The target was the protein SprT from Pseudomonas paraeruginosa.

Target sequence: MPEHLNARVEACYRQAEDFFQRTFPRPTVSFRLRGQKAGVAHLDENLLRFNPQLYRENREHFLEQTVAHEVAHLIAHQLFGPRIRPHGEEWQLIMRGIYGLPPDRCHTYAVKRRTATRYLYRCHCPEHNDFPFSAQRHNLVAKGRRYYCRRCKATLVFSGEVTRD

Starting minibinder: MTEEEKKILRKIIEVMRKLRKKGGKLEKKSPELFQLLFSGNANDVKEFLEKAGEPISEKEFEKLERVADKISKVQ

All structures and binding effects here were computed, not measured, and the predictions may be mistaken.

The first candidate carried M1Q, at the binder's N-terminus, where methionine only grazed the target's Phe19 and Gly97. It was predicted to bind far worse than the start. Gln1 hydrogen-bonded to the Gly97 backbone, but binder Phe38 lost target Arg96 and binder Val74 lost target Gly100. These small shifts did not readily explain so large a drop.

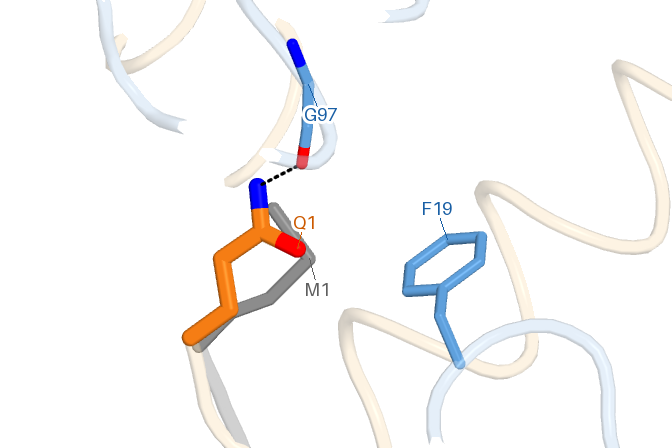
M1Q is shown near Phe19 and Gly97, with the old side chain in gray, the new one in orange and target residues in blue. Each close-up shows one of several predicted models, with close polar atoms joined by dashes; the description keeps to bonds found in a majority of the models.

The next candidate paired L9K with F38L. Leu9, in binder helix 1, rested on target Phe19, while Phe38, in helix 2, lay against target Glu89, Gln92, Leu93 and Arg96. The pair was expected to make a much weaker binder. No reliable pose emerged. A charged lysine beside Phe19 may have been costly, but the two changes were not separated.

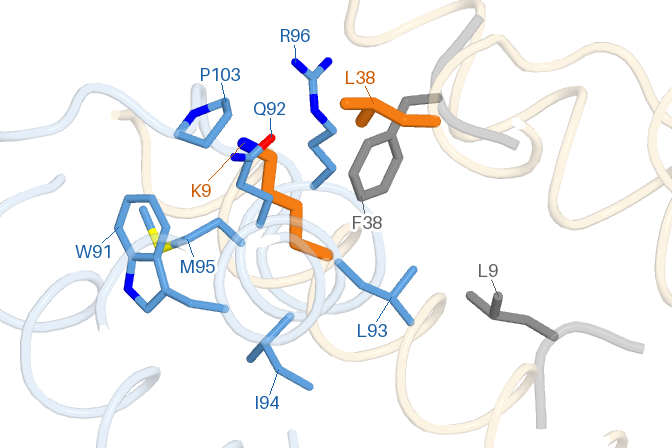
F38L and L9K are laid onto the earlier pose, with target residues including Gln92, Leu93 and Arg96.

R10K altered a helix 1 arginine that leaned on target Phe19 and hydrogen-bonded to its backbone. This candidate was predicted to bind far worse. Lys10 made both kinds of contact with target Phe20 instead, and binder Phe34 lost target Phe80. Since the charge was unchanged, arginine's reach and flat guanidinium group probably mattered.

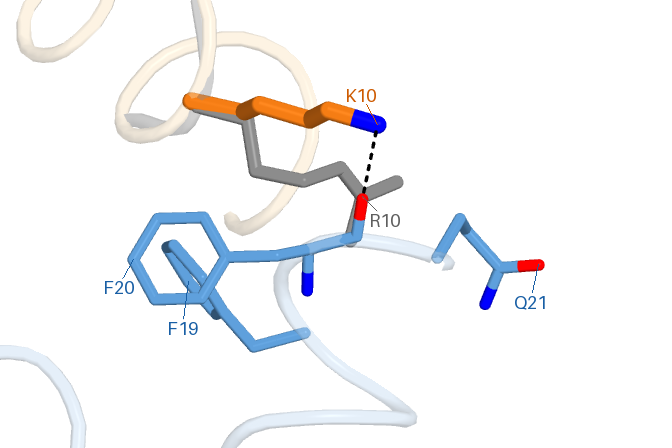
R10K is shown by target Phe19, Phe20 and Gln21, with the old binder laid onto the new pose.

P31K replaced a helix 2 proline that just brushed target Glu89. The candidate was expected to be a stronger binder and became the working design. Lys31 settled against Glu89, though close to the like-charged target Arg85. Binder Val74 gained target Pro102 while losing a backbone hydrogen bond to Arg96. A polar side chain plausibly suited this acidic spot better than proline did.

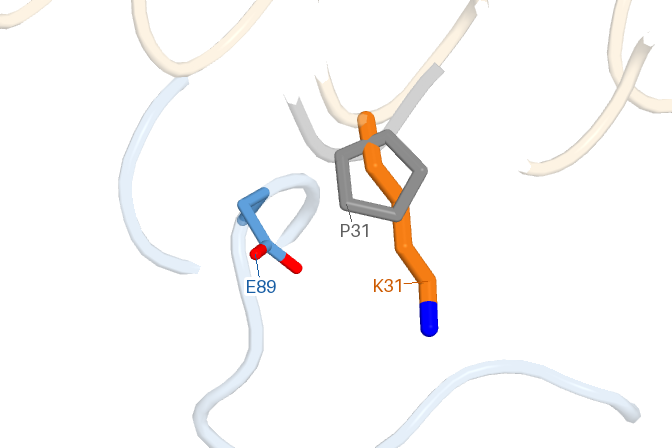
P31K is shown beside target Glu89.

In helix 1, K6I removed a lysine that formed a salt bridge with target Asp18 and lay along Phe19. Binding was predicted to be far worse than for the working design, and the complex could not be modelled with confidence. Isoleucine kept some hydrocarbon but no charge, so it was probably a poor neighbor for Asp18.

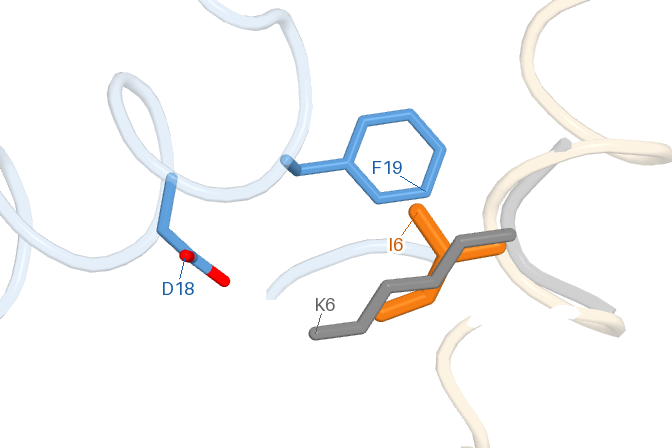
K6I is laid onto the earlier pose, next to target Asp18 and Phe19.

Q75L changed the binder's C-terminal residue, which made only glancing contact with target Pro102 and Asp104. A much weaker binder was expected. Leu75 found no lasting partner, binder Arg20 stopped resting against target Glu90, and binder Val74 lost target Gly100. Why such a peripheral change cost so much remained unclear.

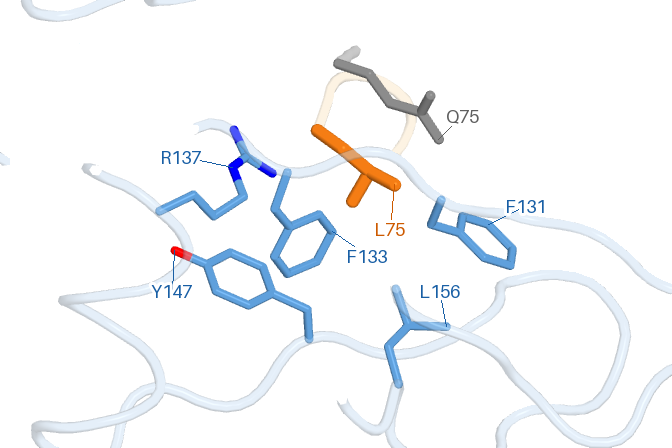
Q75L is shown with target Phe131, Phe133, Arg137, Tyr147 and Leu156, the old binder laid onto the new pose.

Another candidate combined L9F and N43Q. Binder Leu9 now touched target Phe19 and Gly97, whereas Asn43, in helix 3, had no consistent contact. It was predicted to bind worse. Phe9 additionally reached target Leu93, Gln43 stayed off the interface, and binder Ile13 traded target Phe19 for Phe80. The ring may have crowded its neighbors, although N43Q could not be excluded as a cause.

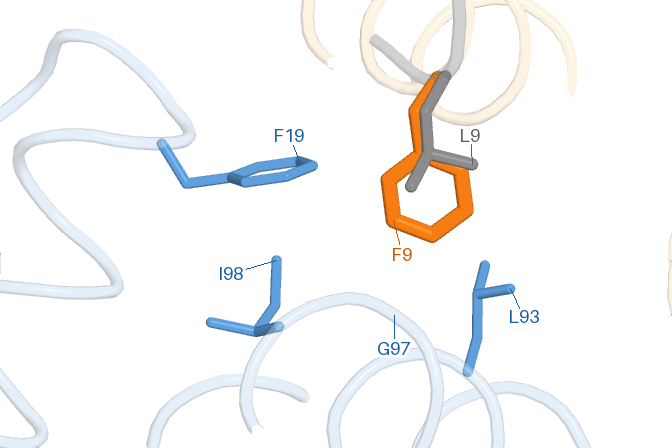
L9F is shown among target Phe19, Leu93, Gly97 and Ile98.

M16Q was then tried with F38L. Met16, in binder helix 1, sat on target Leu93, and Phe38 still spanned target Glu89, Gln92, Leu93 and Arg96. Predicted to bind better, this candidate became the working design. Gln16 lay against target Phe80 and hydrogen-bonded to Glu90, and Leu38 kept all the old partners except Arg96. Binder Leu9 and Ile13 gained target Leu93 and Phe80, respectively. Glutamine seemed suited to a border between aromatic and acidic surface, but neither change could take sole credit. Leucine was evidently tolerated at position 38, casting suspicion on L9K in the earlier pair.

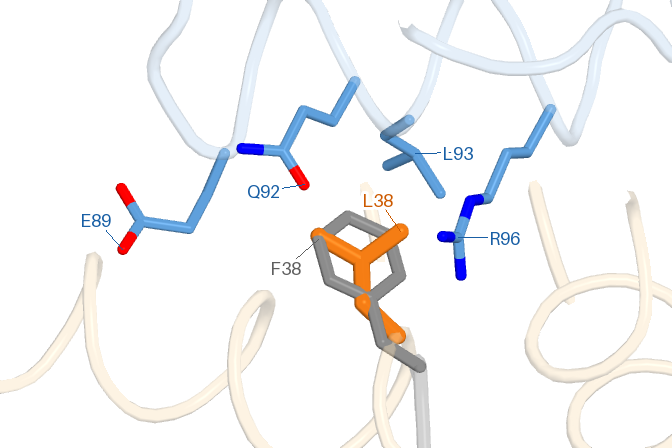
F38L is shown against target Glu89, Gln92, Leu93 and Arg96.

R17I and I71Y came together. Arg17, in binder helix 1, hydrogen-bonded to the backbone of target Leu79 and lay on Phe80. Ile71, in helix 4, covered target Leu93, Arg96 and Gly97, with a backbone hydrogen bond to Arg96. The result was expected to be a weaker binder. It docked differently, with Ile17 on target Phe19, Leu93 and Gly97, and Tyr71 bonded to the Leu79 backbone. Disturbing both anchors at once may have undone the original orientation.

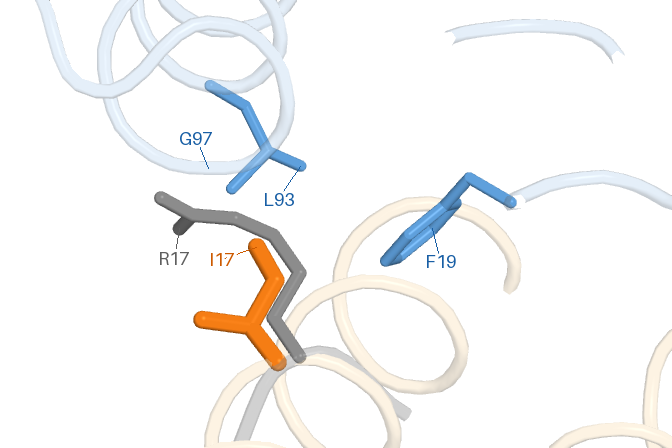
R17I is shown with target Phe19, Leu93 and Gly97, the old binder laid onto the new pose.

R17P changed only that arginine, the partner of target Leu79 and Phe80. This candidate was predicted to bind worse. Pro17 still touched Phe80, but the Leu79 hydrogen bond vanished, as did that from binder Arg20 to the Phe80 backbone. Losing arginine's hydrogen bond likely hurt, and proline may also have strained the helix.

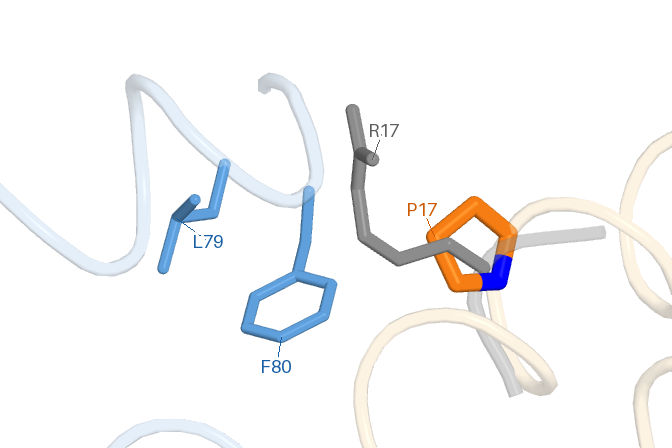
R17P is shown near target Leu79 and Phe80.

I71Q put an amide where the binder's isoleucine met target Leu93, Arg96 and Gly97. The candidate was expected to be a far weaker binder. Gln71 retained Leu93 and Arg96, including the backbone hydrogen bond, but lost Gly97. The shallow surface over this glycine probably favored a compact, nonpolar side chain.

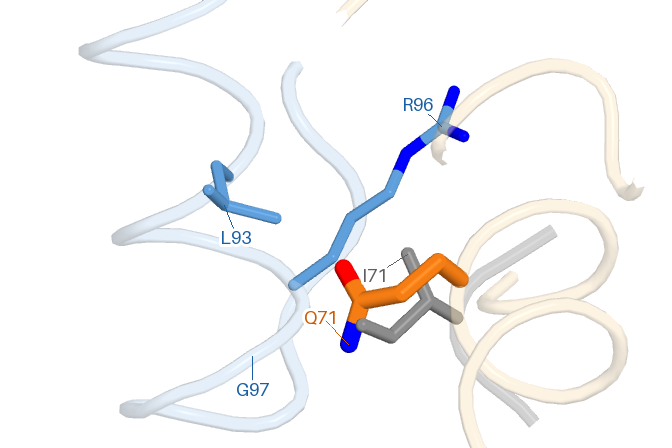
I71Q is shown against target Leu93, Arg96 and Gly97.

Q16R and F34W enlarged binder residues on neighboring helices. Gln16 contacted target Phe80 and Glu90, and Phe34, in helix 2, touched Phe80, Glu89, Glu90 and Leu93. Together they were predicted to bind much worse. Arg16 formed a salt bridge with Glu90 but left Phe80, and Trp34 lost Glu90. Binder Leu37 and Leu38 came off target Leu93, and binder Glu27 lost its salt bridge to target Arg83. The added bulk may have wedged helix 2 away.

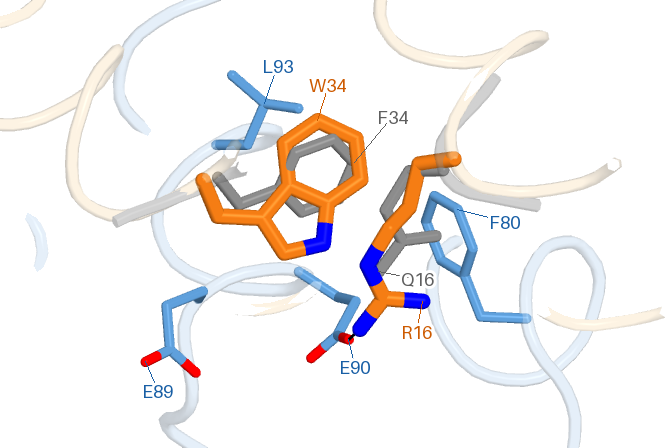
F34W and Q16R are shown with target Phe80, Glu89, Glu90 and Leu93.

R20I replaced a helix 1 arginine that lay on target Phe80, hydrogen-bonded to the backbones of Phe80 and Arg83, and formed a salt bridge with Glu90. A weaker binder was expected. Ile20 touched Phe80 and Glu90 and bonded to Arg83 through its own backbone. It could not pair with the glutamate's charge, which was the likely cost.

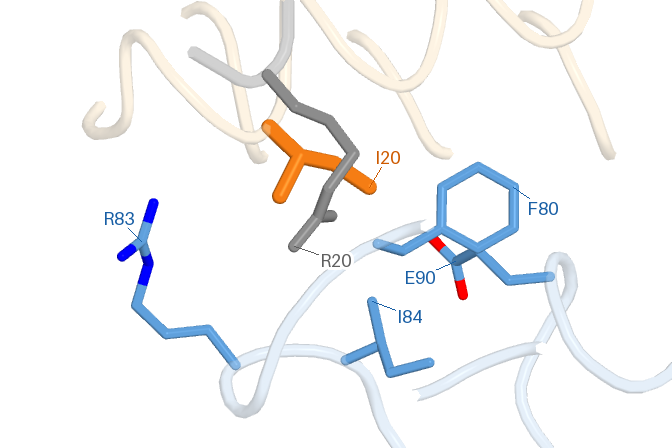
R20I is shown among target Phe80, Arg83, Ile84 and Glu90.

R17E and I71D introduced acids where binder Arg17 held target Leu79 and Phe80, and where Ile71 covered target Leu93, Arg96 and Gly97. This candidate was predicted to bind far worse, and no trustworthy docking was found. Glutamate could not normally donate arginine's hydrogen bond, and aspartate put a charge against nonpolar surface, so either might have been responsible.

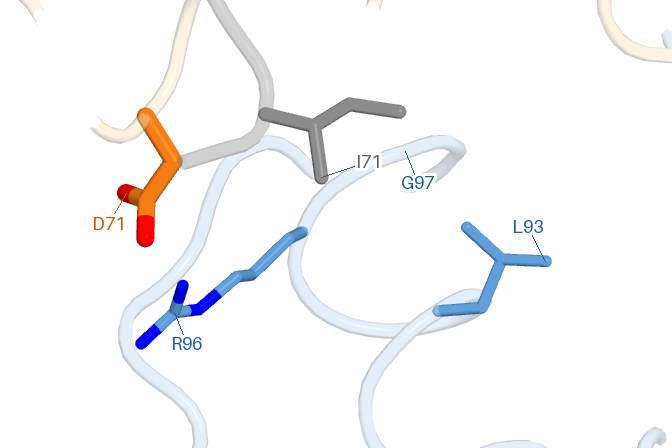
I71D is laid onto the earlier pose, beside target Leu93, Arg96 and Gly97.

Q16I was coupled with S72D. Binder Gln16 engaged target Phe80 and Glu90, while Ser72, in helix 4, only skimmed target Arg96. The combination was expected to be a weaker binder. Ile16 scarcely reached Phe80 and gave up the Glu90 hydrogen bond, while Asp72 bonded to target Ser134. Binder Leu9 and Ile13 also lost target Leu93 and Phe19, respectively. A looser helix 1 may have outweighed the new bond.

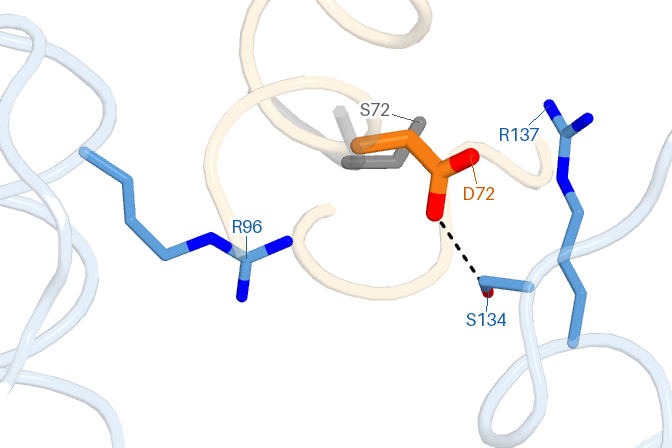
S72D is shown with target Arg96, Ser134 and Arg137, the old binder laid onto the new pose.

F34Y was tested with I71Q. Binder Phe34 sat among target Phe80, Glu89, Glu90 and Leu93, and Ile71 against Leu93, Arg96 and Gly97. Predicted binding was far worse. Tyr34 left Phe80 and Glu90 and hydrogen-bonded to target Gln92 and Arg96, while Gln71 kept only Arg96. I71Q alone had already brought a large predicted loss, so tyrosine's own effect was uncertain.

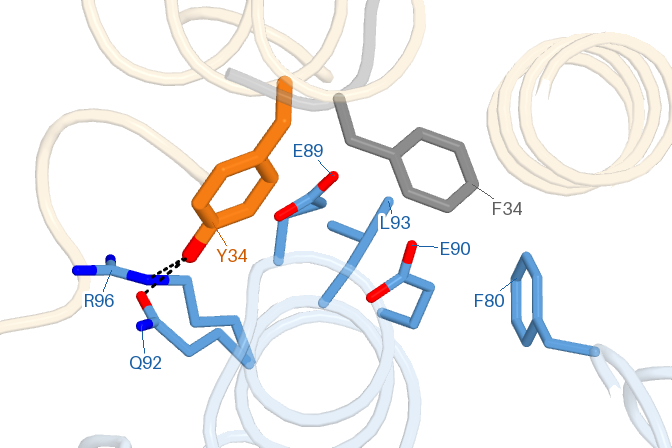
F34Y is shown with target Phe80, Glu89, Glu90, Gln92, Leu93 and Arg96.

K31S and F34A shortened side chains in binder helix 2. By now Lys31 hardly met target Glu89 and Glu90, while Phe34 contacted both, plus Phe80 and Leu93. This candidate was predicted to bind better and became the working design. Ser31 hydrogen-bonded to Glu90, and Ala34 touched only Glu89. Binder Arg17, Arg20 and Ser72 gained contacts with target Leu79, Ile84 and Arg96, respectively, although Leu9 lost target Leu93 and Ile13 lost target Phe19. Smaller residues may have let the helices seat more closely, but neither change was tried alone.

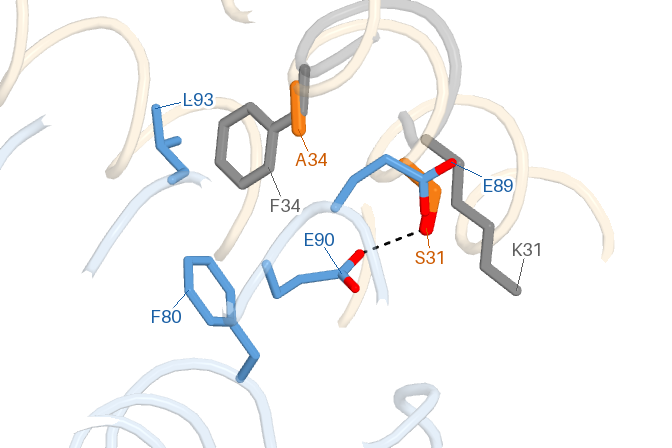
F34A and K31S are shown with target Phe80, Glu89, Glu90 and Leu93.

That candidate was the best overall. It differed from the start by M16Q, P31S, F34A and F38L, had a confidently modelled interface, and was expected to be a far stronger binder.

Final sequence: MTEEEKKILRKIIEVQRKLRKKGGKLEKKSSELAQLLLSGNANDVKEFLEKAGEPISEKEFEKLERVADKISKVQ

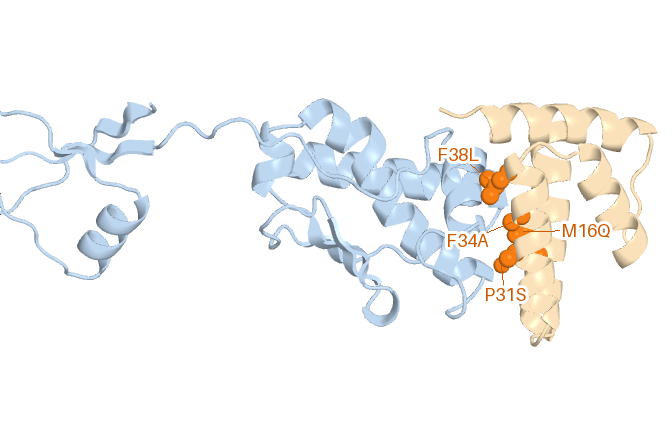
The final complex is shown with the target in pale blue, the binder in pale orange and side chains that differ from the start as orange spheres.

The predictions favored nonpolar cover for the target's Phe19, Phe20, Phe80, Leu93 and Gly97, supplied by binder Leu9, Ile13, Leu37, Leu38 and Ile71, with Val74 reaching the Gly100 to Pro102 loop. Around this core they favored lysine at binder position 6 and arginines at 10, 17 and 20, the arginines bonding to the target's backbone and Arg20 also pairing with Glu90. Near target Glu89 and Glu90, the preferred binder combination was Gln16, Ser31 and Ala34, with Glu27 pairing with target Arg83 nearby. The predictions argued against replacing those basic residues, putting a polar side chain at 71, or making the terminal changes M1Q and Q75L. Less certainly, because the changes came in pairs, they disfavored a charge at 9 and added bulk at 9 or 34.